Target, major sperm protein from Ascaridoidea: MSKKSSTSSTSSARRGGGSPDYELSITPPWIIFSAEDSYMRPQYSYFTIQNIESVPVVYRIRTKDRSFPRFSHCHGYLSAGGTDQITMIVPTSEHWPRDPSEFAGKNHKVLIENLTVPPSTIPPTDADSAAELSRKIFKLTPPLTRMYCKLNYILPRLIATNTSDNEESAKA

Starting minibinder: MKEPSEEDELLEYDFRRTRARFKRWLELYAERKKKGGGEDEEDEEELKEVEELLKELDEAIREYKERREQQ

Folding the sequences together gives this model.
């Protein structure tokens, strides 16, 4: 409660960001993963980014740790009213950047930064050209103007009782 | 002075839209406060942050205009 709210306070997470109500809507706003197999298999989930503004936007997905979680794509373009579905991938814990205890049992977030682009911008025709446009525009604009919204995700803590009890009472 | 490049037009658009977004945030904050007060500490700190960002943005816009005039 208070600790997690303080940790995610605006002073550390904001970079000129606004509420998600301005340009992008993220659905769902939070995702809960499972610890039932102790993170021994990759887990997949999905979210949708919708541009709710009347002008096109570019976006990019930022994470605290490189390649964790992974995404189907990290840059994109959305016309007014457009949507994009993103696959979010939590790999097996062997491939996490650091010890799983630093991640499991905590709330995490992903930032989706966005910039509006002039309506006169030629729309990209495929995912690769959309990503290229997004990278170009983020390179050409100052960090002060970047807005973002958050997707929250939870990696539940490991529960020792499912493993130790079953292992000892199960017969070979 | 000089005609704006494509990159200048993008930056000018970005500044204009960003300023509008900060001002919209302040309007929404004011509406929430009027309806019940009772904002948590996180909202008050966020207000300070947005006010400082708007000030920084206005300074960046002024500096950009000065550079354009010198060209």
């Amino acid at each position: 409660m208070s600790k997690k709210s303080s940790t995610s306070s605006t002073s550390s997470a904001r970079r000129g960001g606004g509420s998600p109500d301005y340009e992008l809507s993220i659905t769902p706003p939070w995702i809960i993963f499972s610890a039932e197999d102790s993170y021994m298999r990759p887990q997949y989930s999905y979210f949708t980014i919708q541009n709710i503004e009347s002008v096109p936007v570019v976006y990019r997905i930022r994470t605290k740790d490189r390649s964790f979680p992974r995404f189907s794509h990290c840059h994109g373009y959305l016309s007014a009213g457009g949507t994009d579905q993103i696959t979010m991938i939590v790999p097996t814990s062997e491939h996490w950047p650091r010890d799983p205890s630093e991640f499991a049992g905590k709330n995490h977030k992903v930032l989706i930064e966005n910039l509006t682009v002039p309506p006169s911008t030629i729309p990209p025709t495929d995912a690769d050209s959309a990503a290229e446009l997004s990278r170009k525009i983020f390179k050409l604009t100052p960090p002060l103007t970047r807005m973002y919204c958050k997707l929250n995700y939870i990696l539940p803590r490991l529960i020792a009782t499912n493993t130790s009890d079953n292992e000892e009472s199960a017969k070979a | 002075m000089k005609e704006p490049s494509e990159e200048d037009e993008l930056l000018e658009y970005d500044f204009r839209r960003t300023r509008a977004r900060f001002k919209r945030w302040l309007e929404l904050y004011a509406e929430r406060k009027k309806k019940g007060g009772g904002e948590d500490e996180e909202d008050e700190e966020e207000l300070k942050e947005v006010e400082e960002l708007l000030k920084e943005l206005d300074e960046a816009i002024r500096e950009y205009k000065e550079r354009r005039e010198q060209q």

All structures and binding effects here were computed rather than measured, and the predictions may be mistaken.

## Round 1

Leu10 to Asp, in the binder's first helix, was strongly disfavored by the calculation. The leucine had rested against the target's Pro118, Ile137, Leu140 and Thr141, and the variant could not be placed reliably. A carboxylate was probably costly to bury in this largely nonpolar patch. The starting design remained the reference.

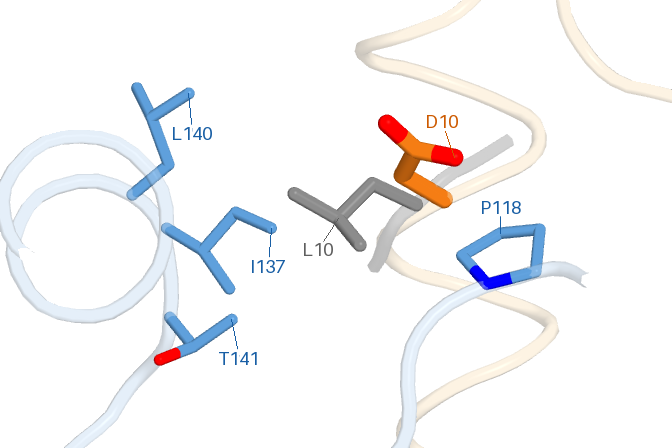
Leu10 to Asp on the earlier design's pose, near Pro118, Ile137, Leu140 and Thr141, with the old side chain gray, the new one orange and target residues blue. These views use one predicted model apiece and draw its polar contacts as dashes; the text counts only contacts that most of the models share.

## Round 2

Phe22 to Arg in the first helix and Glu42 to Arg in the second were together expected to hurt badly. Phe22 had touched the target's Gly16 and Met147, while Glu42 only grazed its Thr10. No dependable pose emerged. Putting a charge in place of the ring may have mattered, but neither mutation was isolated.

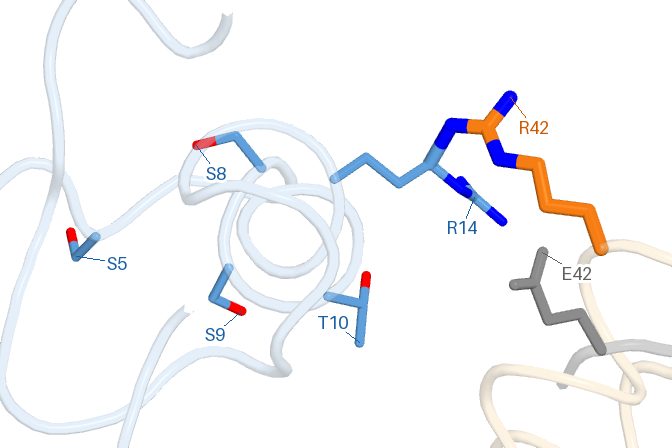
Glu42 to Arg, with the target's Ser8, Ser9, Thr10 and Arg14.

## Round 3

Glu7 to Asp with Asp14 to Phe, both in the first helix, underperformed in silico. Glu7 had leaned on the target's Leu140, and Asp14 had met Thr141 and hydrogen-bonded to Thr145. The variant's placement was uncertain. Phenylalanine cannot make that bond and aspartate has less reach than glutamate, so either could have contributed.

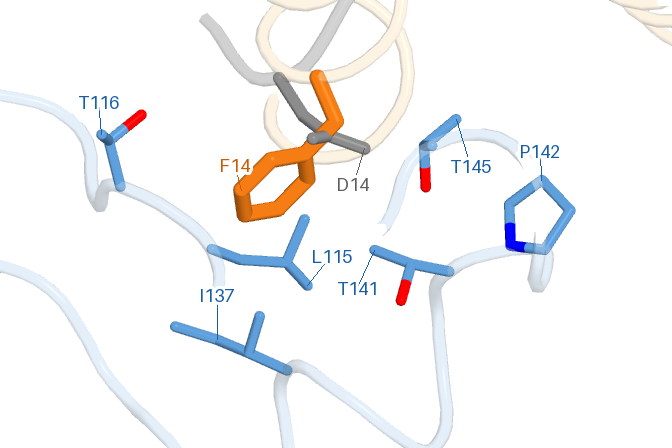
Asp14 to Phe, with the target's Thr116, Ile137, Thr141 and Thr145.

## Round 4

Glu46 to Ser, in the second helix, was expected to make little difference. The glutamate had just brushed the target's Arg14; the serine kept no consistent contact, and the pose shifted. There seemed to be little to lose here, and the reference was unchanged.

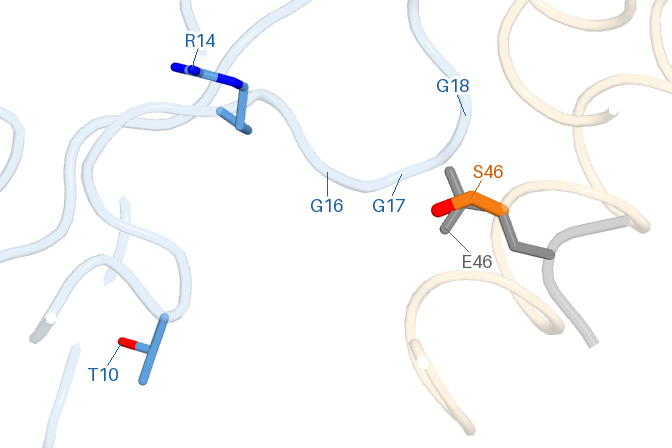
Glu46 to Ser, with the target's Thr10, Arg14 and Gly16 to Gly18.

## Round 5

Phe15 to Met, in the first helix, fell far short of the reference in silico. The ring had lain against the target's Pro142 and Thr145, and with methionine no trustworthy pose was found. A flat aromatic face may suit the proline better than a flexible chain does.

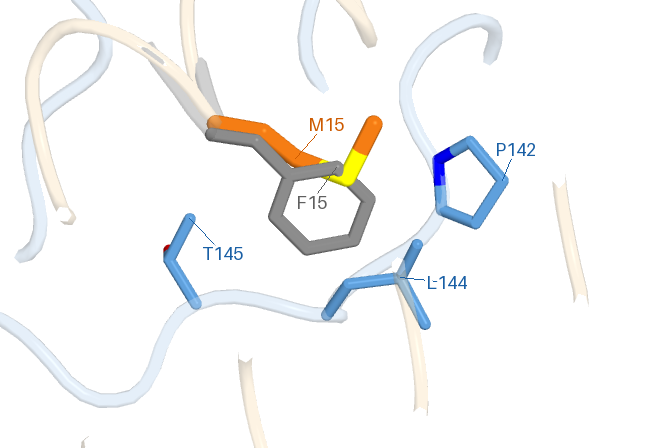
Phe15 to Met, with the target's Pro142, Leu144 and Thr145.

## Round 6

Leu10 to Ile with Tyr13 to Trp, both in the first helix, outperformed the reference in silico. Ile10 kept the target's Pro118 and Ile137 but let go of Leu140 and Thr141. Trp13 retained the tyrosine's contacts from Thr116 to Pro119, reached Val55 and hydrogen-bonded to Thr116.

As the pose shifted, binder Glu6 formed a salt bridge with target Lys136, binder Leu11 moved from Pro142 to Thr141, and binder Phe22 left Met147. The broader indole was a plausible source of the gain, though it was not tested alone. Both mutations entered the reference.

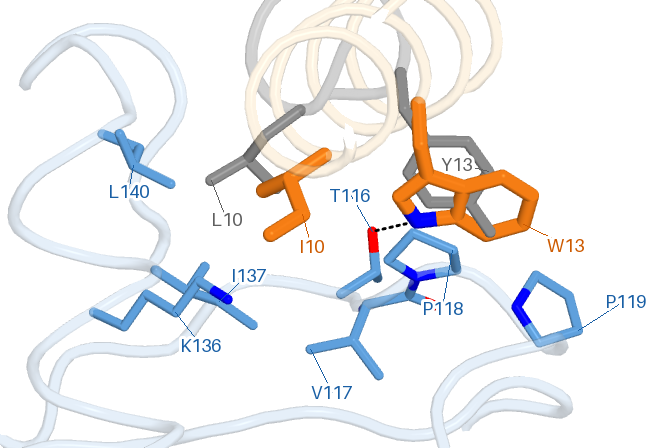
Tyr13 to Trp and Leu10 to Ile, with the target's Thr116 to Pro119, Lys136, Ile137 and Leu140.

## Round 7

With Ile10 to Met, the calculation showed no real preference. Methionine added the target's Val117 and Leu140 to Pro118 and Ile137, and binder Trp13 gained a hydrogen bond to the Thr116 backbone. The extra contacts brought no evident benefit, suggesting that nonpolar character mattered more here than exact shape. Ile10 stayed.

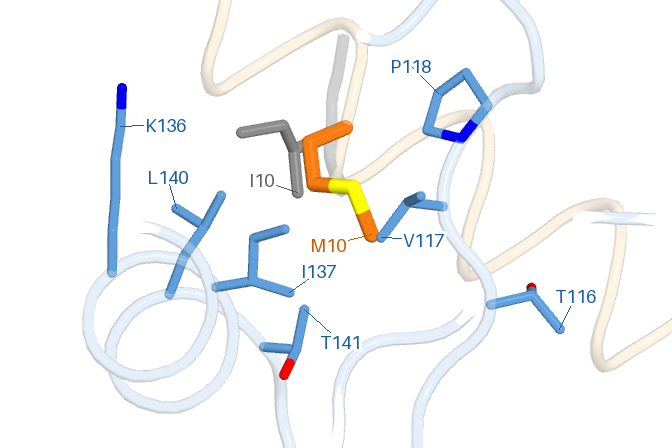
Ile10 to Met, with the target's Val117, Pro118, Ile137 and Leu140.

## Round 8

Glu46 to Leu and Glu56 to Lys, both in the second helix, were jointly disfavored by the calculation. Glu46 had touched the target's Ala13, whereas the leucine found no lasting partner. Position 56 skimmed the target's Leu144 before and after its charge reversal. These small differences did not identify a cause.

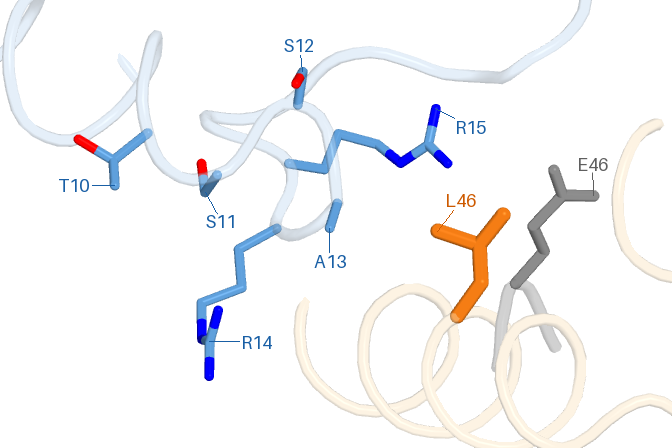
Glu46 to Leu, with the target's Thr10 to Arg15.

## Round 9

Arg21 to Glu, in the first helix, was expected to hurt severely. The arginine had contacted the target's Ser19 and Met147 and formed a salt bridge with Glu23. The variant had no credible pose, probably because attraction to that acidic loop residue had become repulsion.

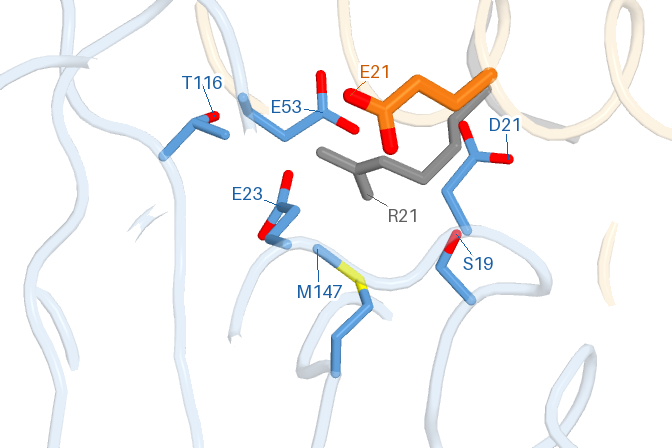
Arg21 to Glu on the earlier design's pose, with the target's Ser19, Asp21, Glu23 and Met147.

## Round 10

Asp14 to Tyr underperformed by a wide margin in silico. Tyrosine kept the target's Thr141, reached Leu115, Thr116, Pro118 and Ile137, and hydrogen-bonded to the Thr116 backbone, but gave up the bond to Thr145. Binder Arg17 gained a hydrogen bond to Thr116, while binder Ile10, Leu11 and Trp13 lost Ile137, Thr141 and Val55, respectively. The ring apparently made room for itself at its neighbors' expense.

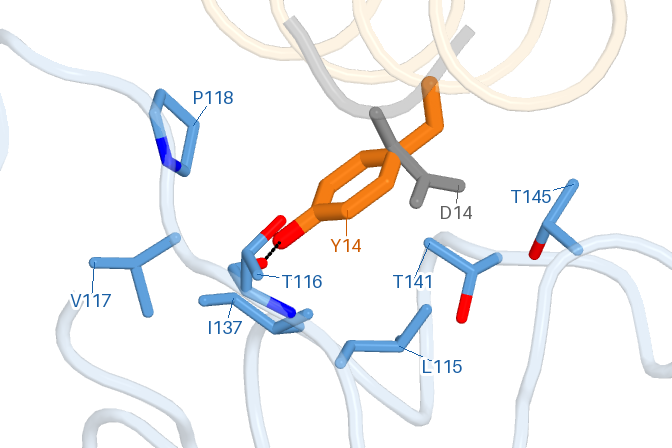
Asp14 to Tyr, with the target's Leu115, Thr116, Pro118, Ile137, Thr141 and Thr145.

## Round 11

Leu11 to Phe with Phe22 to Ser, both in the first helix, was heavily disfavored by the calculation. Leu11 had sat against the target's Thr141, and Phe22 had been at the fringe of Leu144. The variant's position could not be established. Crowding at 11 or lost support for the binder's fold at 22 were possible, unseparated causes.

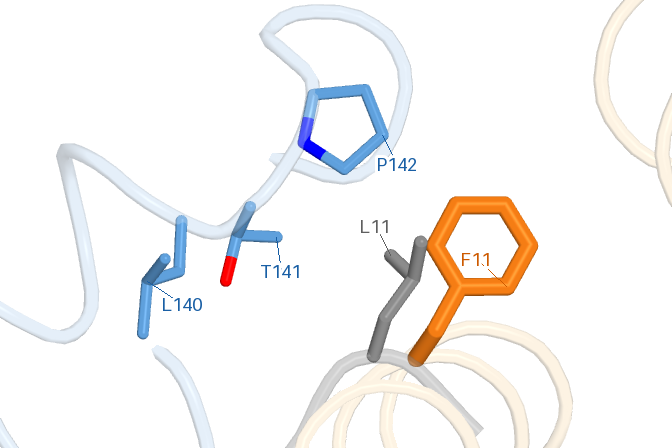
Leu11 to Phe, with the target's Leu140, Thr141 and Pro142.

## Round 12

Leu28 to Phe, in the first helix, was expected to help. The leucine had no stable contact in the reference, whereas the ring reached Pro20 in a target loop, a pairing that often suits aromatics. The pose shifted: binder Phe22 settled against Leu144, binder Trp25 gained Arg14 and Met147, and binder Arg17 lost its salt bridge with Glu53. The benefit may have come partly from this reseating. Phe28 was carried forward.

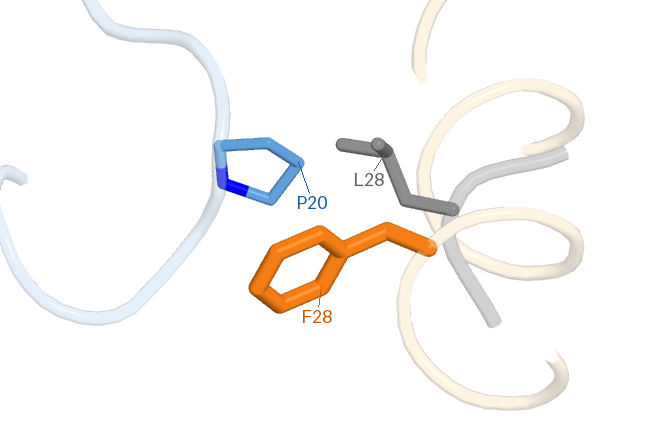
Leu28 to Phe, with the target's Pro20.

## Round 13

Phe15 to Trp underperformed the reference in silico. Phenylalanine had rested on the target's Pro142, but the larger indole made only glancing contact with Pro142 and Thr145. Taken with the methionine result, this suggested a need for phenylalanine's particular size and shape.

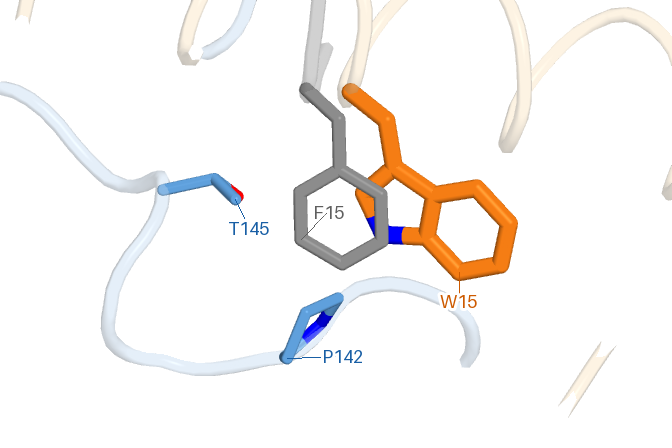
Phe15 to Trp, with the target's Pro142 and Thr145.

## Round 14

Arg17 to Lys, in the first helix, was expected neither to help nor to hurt appreciably. Arginine had formed a salt bridge with the target's Glu23 and a hydrogen bond with Thr116, while lysine merely brushed Thr116. Those bonds seemed dispensable, at least with the positive charge preserved. Arg17 was retained.

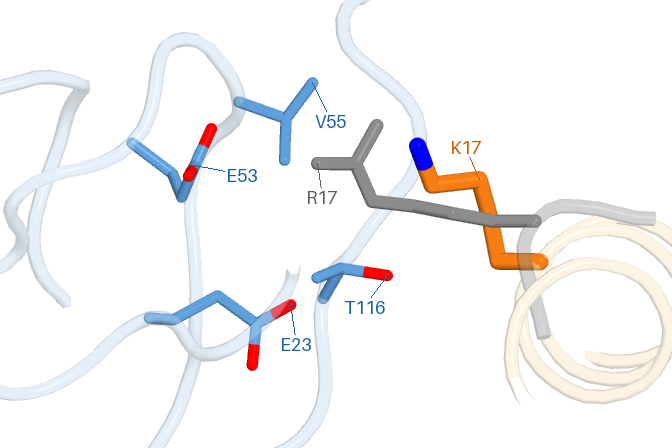
Arg17 to Lys, with the target's Glu23, Glu53, Val55 and Thr116.

## Round 15

Glu46 to Leu, this time alone, was favored by the calculation. A hydrogen bond to the target's Ser12 gave way to nonpolar contact with Ala13, whose methyl group plausibly suited leucine. The contrast with round 8 could have reflected the absence of Lys56 or the pose that came with Phe28. Leu46 joined the reference.

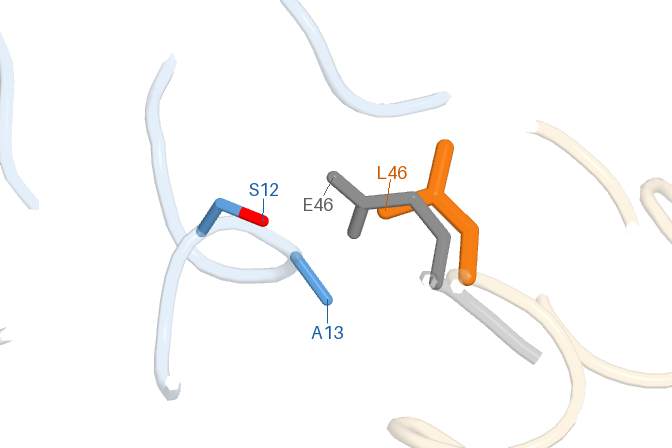
Glu46 to Leu, with the target's Ser12 and Ala13.

## Round 16

Arg21 to Met with Arg24 to Asp, both in the first helix, was expected to hurt greatly. Both arginines had formed salt bridges with the target's Asp21, and Arg21 had also engaged Glu23 and Met147. The binder adopted a different pose, with both new residues against the target's Tyr148 and Asp24 bonding to Tyr148 and Lys150. These contacts apparently could not replace the pairing with the acidic loop, though each mutation's share was unknown.

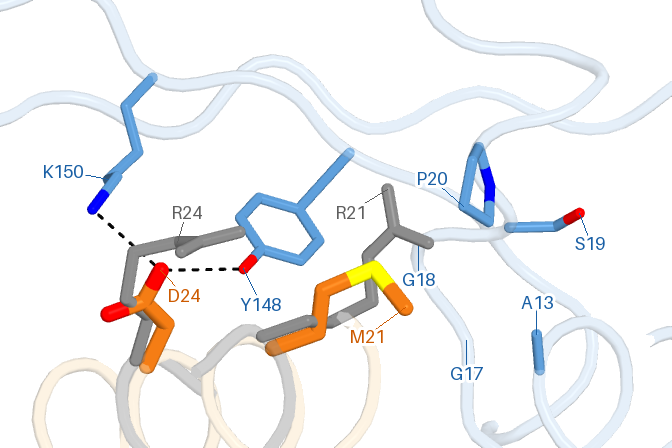
Arg21 to Met and Arg24 to Asp, with the old binder laid onto the new pose, near the target's Ser19, Pro20, Tyr148 and Lys150.

## Round 17

Leu53 to Asp with Ala60 to Met, both in the second helix, performed about level with the reference in silico. Leu53 had lightly touched the target's Ala13, Arg14 and Leu144; Asp53 rested against Leu144. Met60 reached Pro142 and Leu144, where alanine had made no regular contact, but binder Glu49 lost its contact with Ala13 and its bond to the Ser12 backbone. Gains and losses may have canceled, and neither mutation was kept.

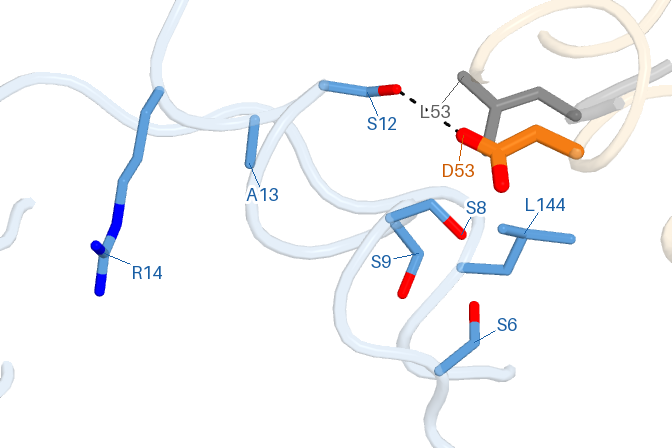
Leu53 to Asp, with the target's Ser12, Ala13, Arg14 and Leu144.

## Round 18

Trp25 to Tyr, in the first helix, was sharply disfavored by the calculation. Tryptophan had spanned the target's Ala13, Arg14, Ser19, Pro20 and Met147 and hydrogen-bonded to Asp21. Tyrosine touched only Asp21 and Met147. Binder Arg17 switched from Glu23 to Glu53, and binder Leu11 and Leu46 lost Thr141 and Ala13. The smaller ring seemed unable to bridge the loop and the strand bearing Met147.

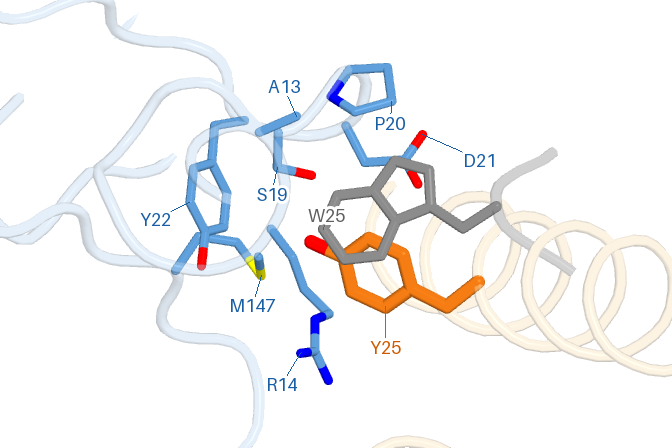
Trp25 to Tyr, with the target's Ala13, Arg14, Ser19 to Asp21 and Met147.

## The resulting design

The best design came from round 15 and carried Leu10 to Ile, Tyr13 to Trp, Leu28 to Phe and Glu46 to Leu. It far outperformed the start in silico, with a confidently predicted interface.

Final sequence: MKEPSEEDEILEWDFRRTRARFKRWLEFYAERKKKGGGEDEEDEELLKEVEELLKELDEAIREYKERREQQ

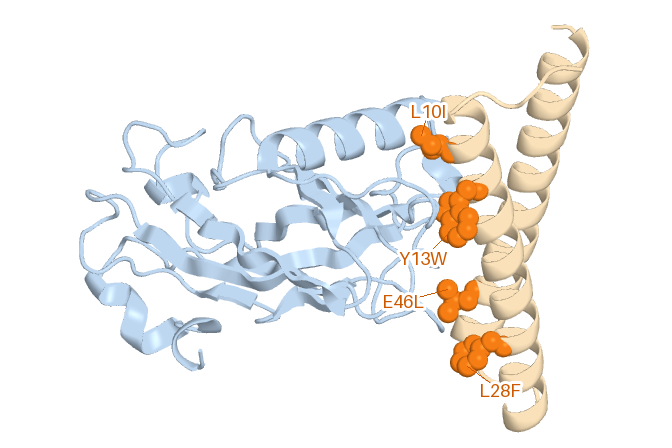
The whole final complex, with the target pale blue, the binder pale orange and side chains that differ from the start as orange spheres.

## What this target wants

The predictions favored an interface carried mainly by the binder's first helix. Position 10 wanted a nonpolar side chain against the target's Ile137 and Leu140, with isoleucine and methionine about equal. Tryptophan at 13, introduced together with Ile10, covered Val55 and Thr116 to Pro119. A small aspartate at 14 suited Thr145, and phenylalanine at 15 suited Pro142.

Farther along, the calculation preferred arginine at 21 facing the target's Asp21 and Glu23, accompanied by Arg24, while position 17 accepted lysine or arginine. Tryptophan at 25 linked the target's loop to Met147, and phenylalanine at 28 met Pro20. On the second helix, leucine at 46 was favored beside Ala13 once Phe28 was present.

The predictions argued against an acid at 10 or 21, a bulky ring at 14, methionine or tryptophan at 15, and tyrosine at 25. Polar replacements for Phe22 also fared poorly, though only in paired mutations. New contacts alone did not guarantee a predicted gain, especially when they displaced existing ones.